# Fitting a nanobody to a sigma factor region 4 protein

A tryptophan sits in a target loop just beyond a helix faced with leucine, valine and alanine, and together they form a greasy patch ringed by charged residues. The target is an RNA polymerase sigma factor 70 region 4 type 2 domain-containing protein from a marine sediment metagenome, and the binder is a nanobody. All structures and binding effects here are computed, not measured.

Target sequence: MKKNLTDKQVQAYRLVSGEFEGLSTDEAAKHMGITPQAINRLLSRAKKIYPKLFPLLTKQEVDVKALHVLGWGNEDIADKLQVSLSRISQIIGAINEKQNTVCRRPIKMLTYHIGMDSKIRRKF

Starting nanobody: QVQLVESGGGLVQAGGSLRLSCAASGYTFGILAYGWFRQAPGKEREGVAAMLVRTGITLYADSVKGRFTISRDKGKNTVYLQMDSLKPEDTATYYCAAATVDDDGEWYRHWGQGTQVTVSS

The two are predicted to dock like this:
């Protein structure tokens, strides 16, 4: 049975992540009326449920990825965000490296074994 | 599951205006970007407009700049496409799209069902 994040875990993630507010843990804690240690505990529990959201992306990486996922061409993204086309390609590559780190540890031949398949694609 | 529901399409004469709406629901972490795409019969789907939710930064296809405006209702997960000075070449099925993070932590693009816009001479 997969567990969903609690409302507080979602709130903490949105306040700290560069995808949303990008606040420090101290600022997020002040916003939620809890301690910075409580923010860290909420994020740690969120990571156990959704490990692919971590490590967190920078604001620039998020902006580029959101438009790229949506289906916009790199030239239009580069023009609007006022960065070079080569920089957009570098950013996409860096995002792929960050997010594929967990997936690159399993060798492709291991995906043919049922137990190894569950290790490669964990469902929470 | 994320659902996108478009409305507001129809038949309009050249030079006229339409406002498309797209209501989003069923997301876990919220929508990170909205987009409007269009597809005429026999053609590939093409981007029309996009908006980053965090910053409000907008993108437009060159063919619609100055005529179309993407906007969002902050309190409702609804995005709009205001289409002014419509031309027959704007005739297409218009699709809402959203970039989201799913319950597996993966990023996805979701499509609506589409709404028809027909611009007559």
């Amino acid at each position: 049975m997969k567990k969903n994040l609690t409302d507080k875990q979602v709130q903490a993630y949105r306040l700290v992540s560069g995808e949303f507010e990008g606040l420090s843990t101290d600022e997020a804690a002040k916003h939620m009326g809890i301690t910075p240690q409580a923010i860290n505990r909420l994020l740690s529990r969120a990571k156990k449920i959704y490990p692919k959201l971590f490590p967190l992306l920078t604001k620039q990486e998020v902006d580029v990825k959101a438009l790229h996922v949506l289906g916009w061409g790199n030239e239009d993204i580069a023009d609007k965000l006022q960065v070079s086309l080569s920089r957009i390609s570098q950013i996409i590559g860096a995002i792929n490296e960050k997010q594929n780190t967990v997936c690159r540890r399993p060798i492709k031949m291991l995906t043919y074994h049922i137990g190894m398949d569950s290790k490669i694609r964990r469902k929470f | 599951q994320v659902q996108l529901v478009e409305s507001g399409g129809g038949l309009v004469q050249a030079g006229g205006s339409l406002r498309l709406s797209c209501a989003a629901s069923g997301y876990t972490f919220g929508i990170l970007a909205y987009g409007w795409f269009r597809q005429a019969p026999g053609k590939e789907r093409e981007g029309v407009a996009a908006m980053l939710v965090r910053t409000g930064i907008t993108l437009y296809a060159d063919s619609v700049k100055g005529r179309f405006t993407i906007s969002r209702d902050k309190g409702k997960n609804t995005v709009y496409l205001q289409m002014d000075s419509l031309k027959p070449e704007d005739t297409a099925t218009y699709y809402c799209a959203a970039a989201t993070v799913d319950d597996d932590g993966e990023w996805y693009r979701h499509w609506g069902q589409g709404t028809q816009v027909t611009v007559s001479s």

Numbering runs sequentially along each chain, without an antibody scheme. Every swap is in the nanobody, and each variant is compared with its parent, the best design so far.

## p.Phe29Ile, p.Leu52Phe and p.Leu59Glu

Phe29 in CDR1 nestles among target Leu5, Val10, Tyr13, Phe20 and Leu53, and its backbone hydrogen-bonds to Arg14. In CDR2, Leu52 rests on target Asp63 and Leu67, and Leu59 on Leu67, Trp72 and Lys80. Predicted affinity decreases sharply, and no reliable pose emerges. Any of these swaps could disturb hydrophobic packing, so this variant cannot apportion blame.

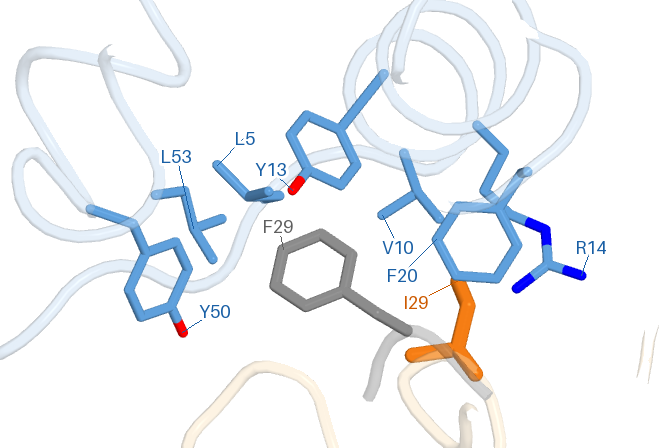
p.Phe29Ile beside target Tyr13, Phe20 and Leu53, with the old side chain gray, the new one orange and target residues blue. The close-ups each come from a single predicted structure, whose polar contacts are dashed; the text goes by what most predictions agree on, which may be fewer bonds.

## p.Tyr108Arg

Tyr108 in CDR3 only grazes target Val69. The swap is predicted to be neutral and is not kept. Arginine is just as peripheral, although binder Trp107 gains contact with target Leu57. This position seems to contribute little in this pose.

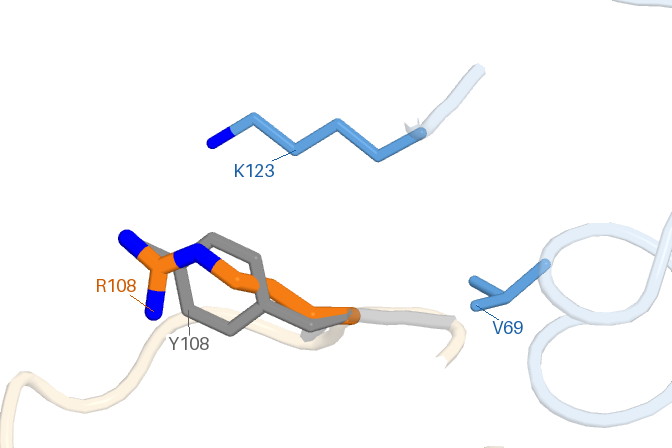
p.Tyr108Arg with target Val69 and Lys123.

## p.Gly105Ser

Gly105 in CDR3 brushes target Lys52 and Leu53. Serine is predicted to be strongly deleterious, leaving no trustworthy pose. Such slight contacts do not explain the loss; in this parent, the loop may rely on glycine's small size or backbone freedom.

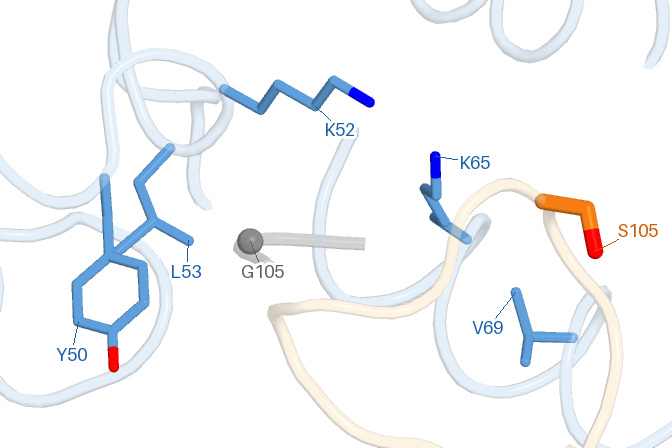
p.Gly105Ser near target Tyr50, Lys52 and Leu53.

## p.Leu52Phe

This swap alone replaces the CDR2 leucine lying against target Asp63 and Leu67. The variant is predicted to bind far worse and finds no dependable pose. A rigid ring is probably too bulky for this spot on the helix. The swap could by itself account for the first variant's loss.

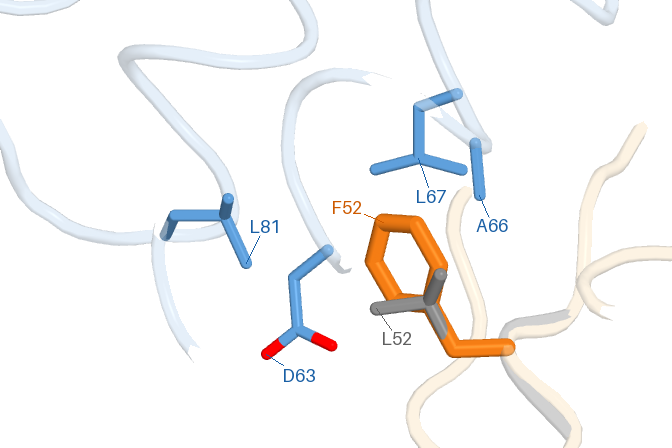
p.Leu52Phe against target Asp63, Ala66 and Leu67.

## p.Leu52Phe, p.Ala98Thr and p.Gly105Val

The Leu52 swap now comes with two in CDR3, where Ala98 skims target Leu70 and Gly105 skims Lys52 and Leu53. The combination underperforms badly in silico, again without a credible pose. Changes at 52 and 105 are each costly alone, so the threonine's effect is unknown.

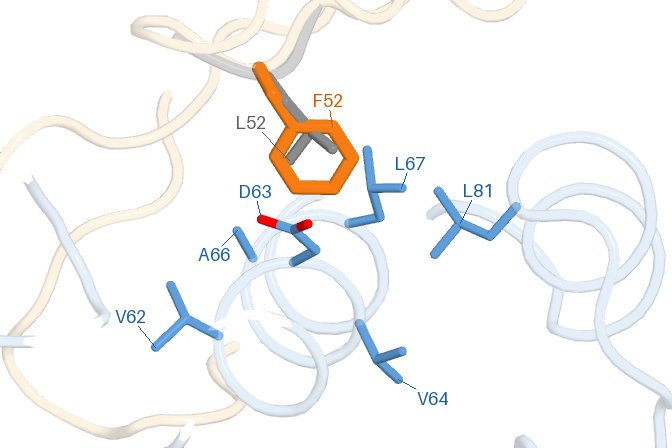
p.Leu52Phe among target Val62, Asp63, Ala66 and Leu67.

## p.Gly105Met

A long, flexible side chain replaces the glycine beside target Lys52 and Leu53. This is expected to reduce affinity greatly, and the docking is uncertain. Side-chain flexibility apparently cannot make up for losing glycine here.

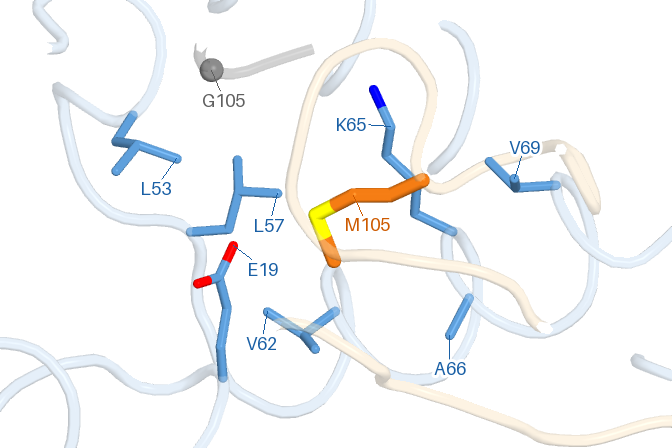
p.Gly105Met near target Leu53, Leu57 and Lys65.

## p.Leu32Tyr

Leu32 in CDR1 leans on target Phe20. Predicted affinity is essentially unchanged, so the parent stays. Tyrosine keeps Phe20 and also reaches target Glu19, suggesting room for a ring but little reward.

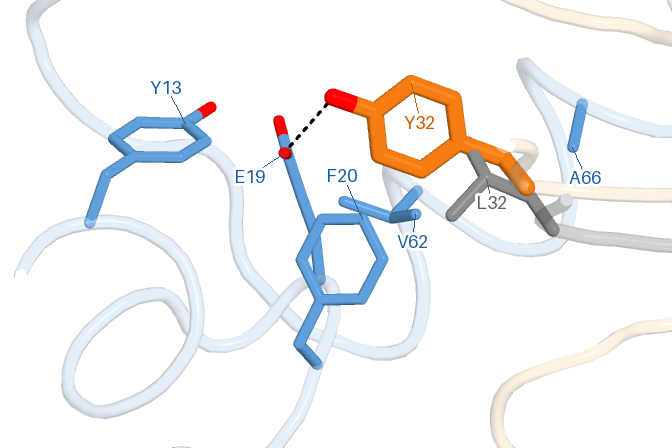
p.Leu32Tyr with target Glu19 and Phe20.

## p.Leu32Trp, p.Gly35Tyr and p.Tyr108Trp

Leu32 contacts target Phe20, while Gly35 in CDR1 and Tyr108 lie at the fringes of target Leu70 and Val69, respectively. The variant is predicted to bind worse. In a shifted pose, Trp32 meets target Glu19, Val62 and Ala66, Tyr35 meets Leu70, and Trp108 meets Thr111.

Binder Arg54 gains hydrogen bonds to the target backbone, but Ala50 leaves target Trp72, Leu52 trades Leu67 for Ala66, and Ala99 leaves Ala66. The combined bulk may pry the nanobody off the greasy patch.

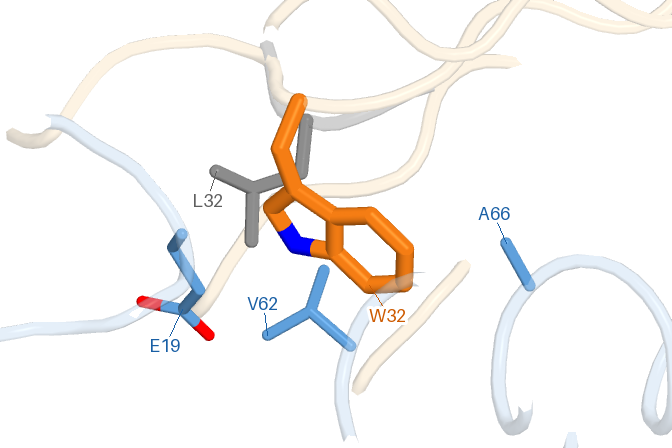
p.Leu32Trp with target Glu19, Val62 and Ala66.

## p.Gly105Tyr

Tyrosine replaces the glycine at the edge of target Lys52 and Leu53. Predicted affinity falls steeply, with no convincing pose. The parent's loop arrangement seems unable to accommodate this ring.

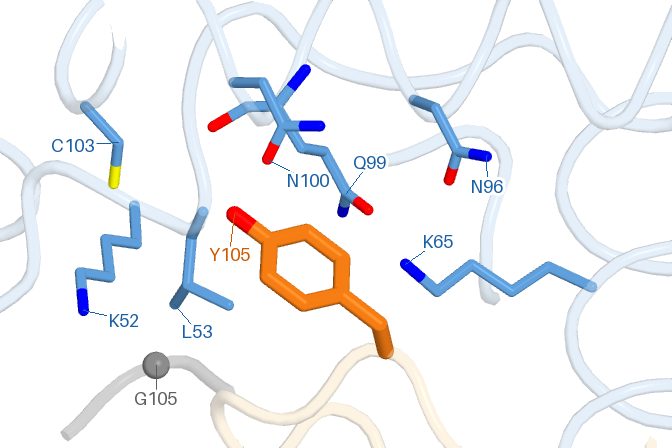
p.Gly105Tyr near target Lys52, Leu53 and Lys65.

## p.Gly105Phe

The same glycine, lightly touching target Lys52 and Leu53, becomes phenylalanine. This is predicted to be highly deleterious. The nanobody docks differently, with Phe105 against target His68, Ile92 and Ile95. That new packing presumably cannot replace the original arrangement.

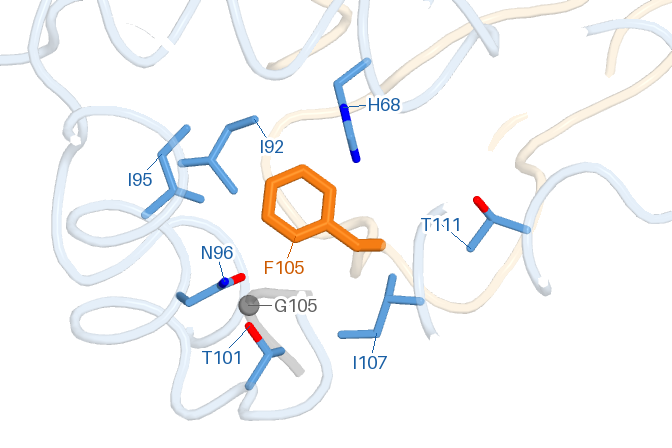
p.Gly105Phe with target His68, Ile92 and Ile95.

## p.Leu59Tyr

Leu59 in CDR2 spans target Leu67, Trp72 and Lys80. The swap is predicted to be neutral and is left behind. As the pose shifts, tyrosine keeps Leu67 and Lys80 but exchanges Trp72 for Leu81, probably an even trade of hydrophobic surface.

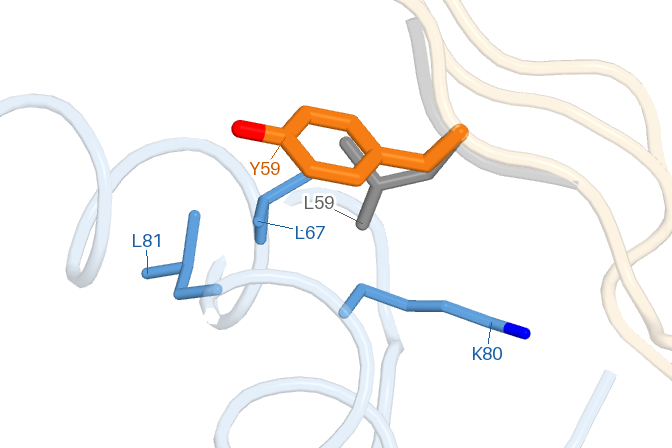
p.Leu59Tyr with target Leu67, Lys80 and Leu81.

## p.Gly30Arg

Gly30 in CDR1 makes only glancing contact with target Arg14. The variant outperforms in silico and becomes the parent. Arg30 hydrogen-bonds to the backbone of target Glu19 and lies against Phe20. Arginine likely suits this loop because it offers both hydrogen-bond donors and a long stem for packing. The pose shifts, costing binder Phe37 its contact with target Leu70 and Asp103 its hydrogen bond to Tyr50.

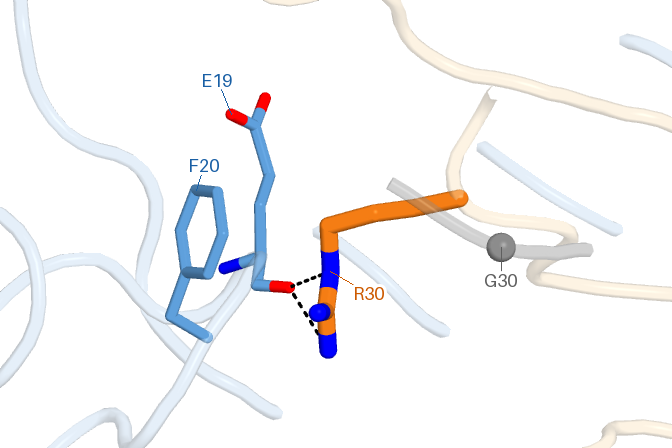
p.Gly30Arg with target Glu19 and Phe20.

## p.Thr58Phe

Thr58 in CDR2 hydrogen-bonds through its backbone to target Lys80. Predicted affinity holds about level, and the swap is not retained. Phe58 finds no consistent partner. In the shifted pose, binder Phe37 regains target Leu70 and Trp107 meets Glu19, while Ala33, Leu59 and Arg109 lose contacts. These changes may roughly cancel.

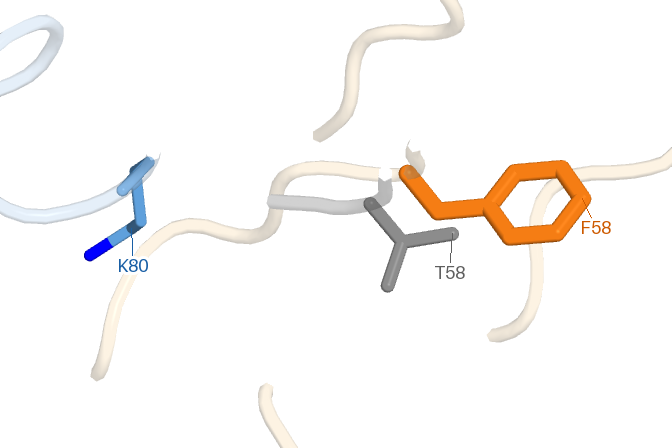
p.Thr58Phe near target Lys80.

## p.Arg109Ile

Arg109 in CDR3 lies over target Val69 and Leu70 and hydrogen-bonds to their backbone. Isoleucine is predicted to be beneficial and is carried forward. It keeps only the Val69 packing, but the pose adjusts: binder Phe37 meets target Leu70, Asp103 meets Arg14, and Asp104 meets Lys2, while Ala33 and Ala99 lose contacts with the helix. A compact hydrophobic residue may suit Val69 better than a charged one, though the repositioning could matter as much.

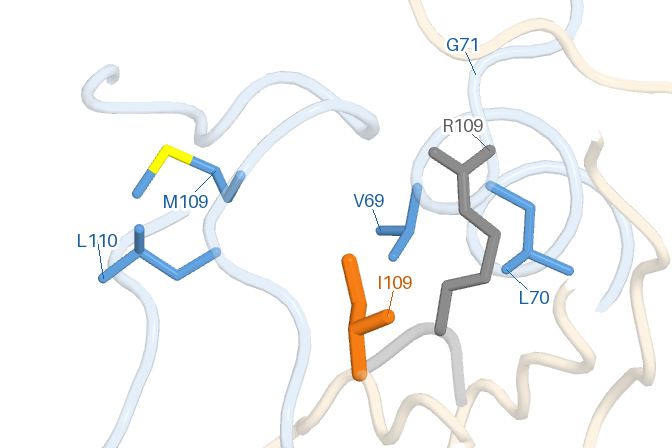
p.Arg109Ile with target Val69, Leu70 and Met109.

## p.Ala50Ser, p.Gly105Ser and p.Glu106Asp

Ala50 in CDR2 sits against target Trp72. In this parent, Gly105 grazes target Tyr13, Glu19 and Phe20, and its CDR3 neighbour Glu106 grazes Tyr50. Predicted affinity increases, and all three swaps are kept.

With another shift in pose, Ser50 adds a hydrogen bond to target Trp72 while still packing against it, Ser105 hydrogen-bonds to Glu19, and Asp106 forms a salt bridge with Lys52. Binder Asp104 trades target Lys2 for a hydrogen bond to Tyr50, and Asp103 and Trp107 lose some packing.

No single swap can take the credit. Ser105, so costly in the starting design, is probably accommodated because the loop now sits differently or its neighbour has changed.

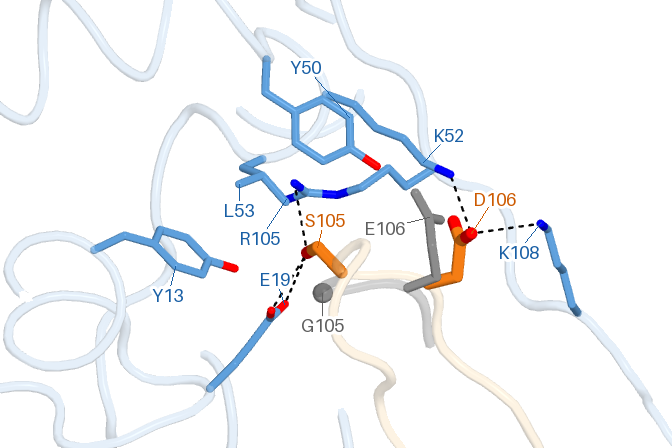
p.Gly105Ser and p.Glu106Asp with target Glu19, Tyr50 and Lys52.

## The resulting nanobody

The best design carries p.Gly30Arg, p.Ala50Ser, p.Gly105Ser, p.Glu106Asp and p.Arg109Ile. It is predicted to bind far better than the start, with a confidently modelled interface.

Final sequence: QVQLVESGGGLVQAGGSLRLSCAASGYTFRILAYGWFRQAPGKEREGVASMLVRTGITLYADSVKGRFTISRDKGKNTVYLQMDSLKPEDTATYYCAAATVDDDSDWYIHWGQGTQVTVSS

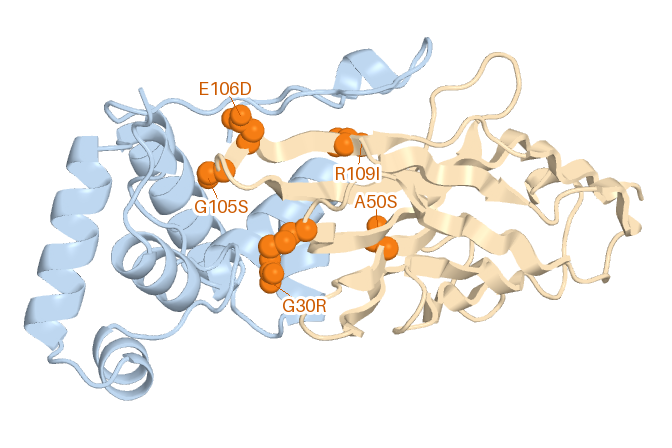
The final complex, with the target pale blue, the nanobody pale orange and the changed side chains as orange spheres.

## What this target wants

The predictions favor close hydrophobic packing along the target helix from Val62 to Leu70. Binder Leu52 and Leu59 cover Leu67, Phe37 and Ala99 cover Leu70, Ile109 meets Val69, and Trp107 lies across Val62, Lys65 and Ala66. A small residue at binder position 50 fits against target Trp72. Binder residues 108 to 111 extend the interface onto the target loop from Lys108 to Tyr112.

Around this core, the models favor matched polar partners: binder Arg30 and Ser105 for target Glu19, Arg54 for Asp63, and aspartates at 103, 104 and 106 for Arg14, Tyr50 and Lys52. Of these, only Arg30 is tested alone as a gain.

The predictions argue against phenylalanine at binder position 52, large residues at 105, and adding several bulky aromatics at once. Single aromatic swaps at 32, 58 and 59 bring no computed gain. Position 105 depends on context, with glycine favored in the starting design and serine accepted only alongside the later changes.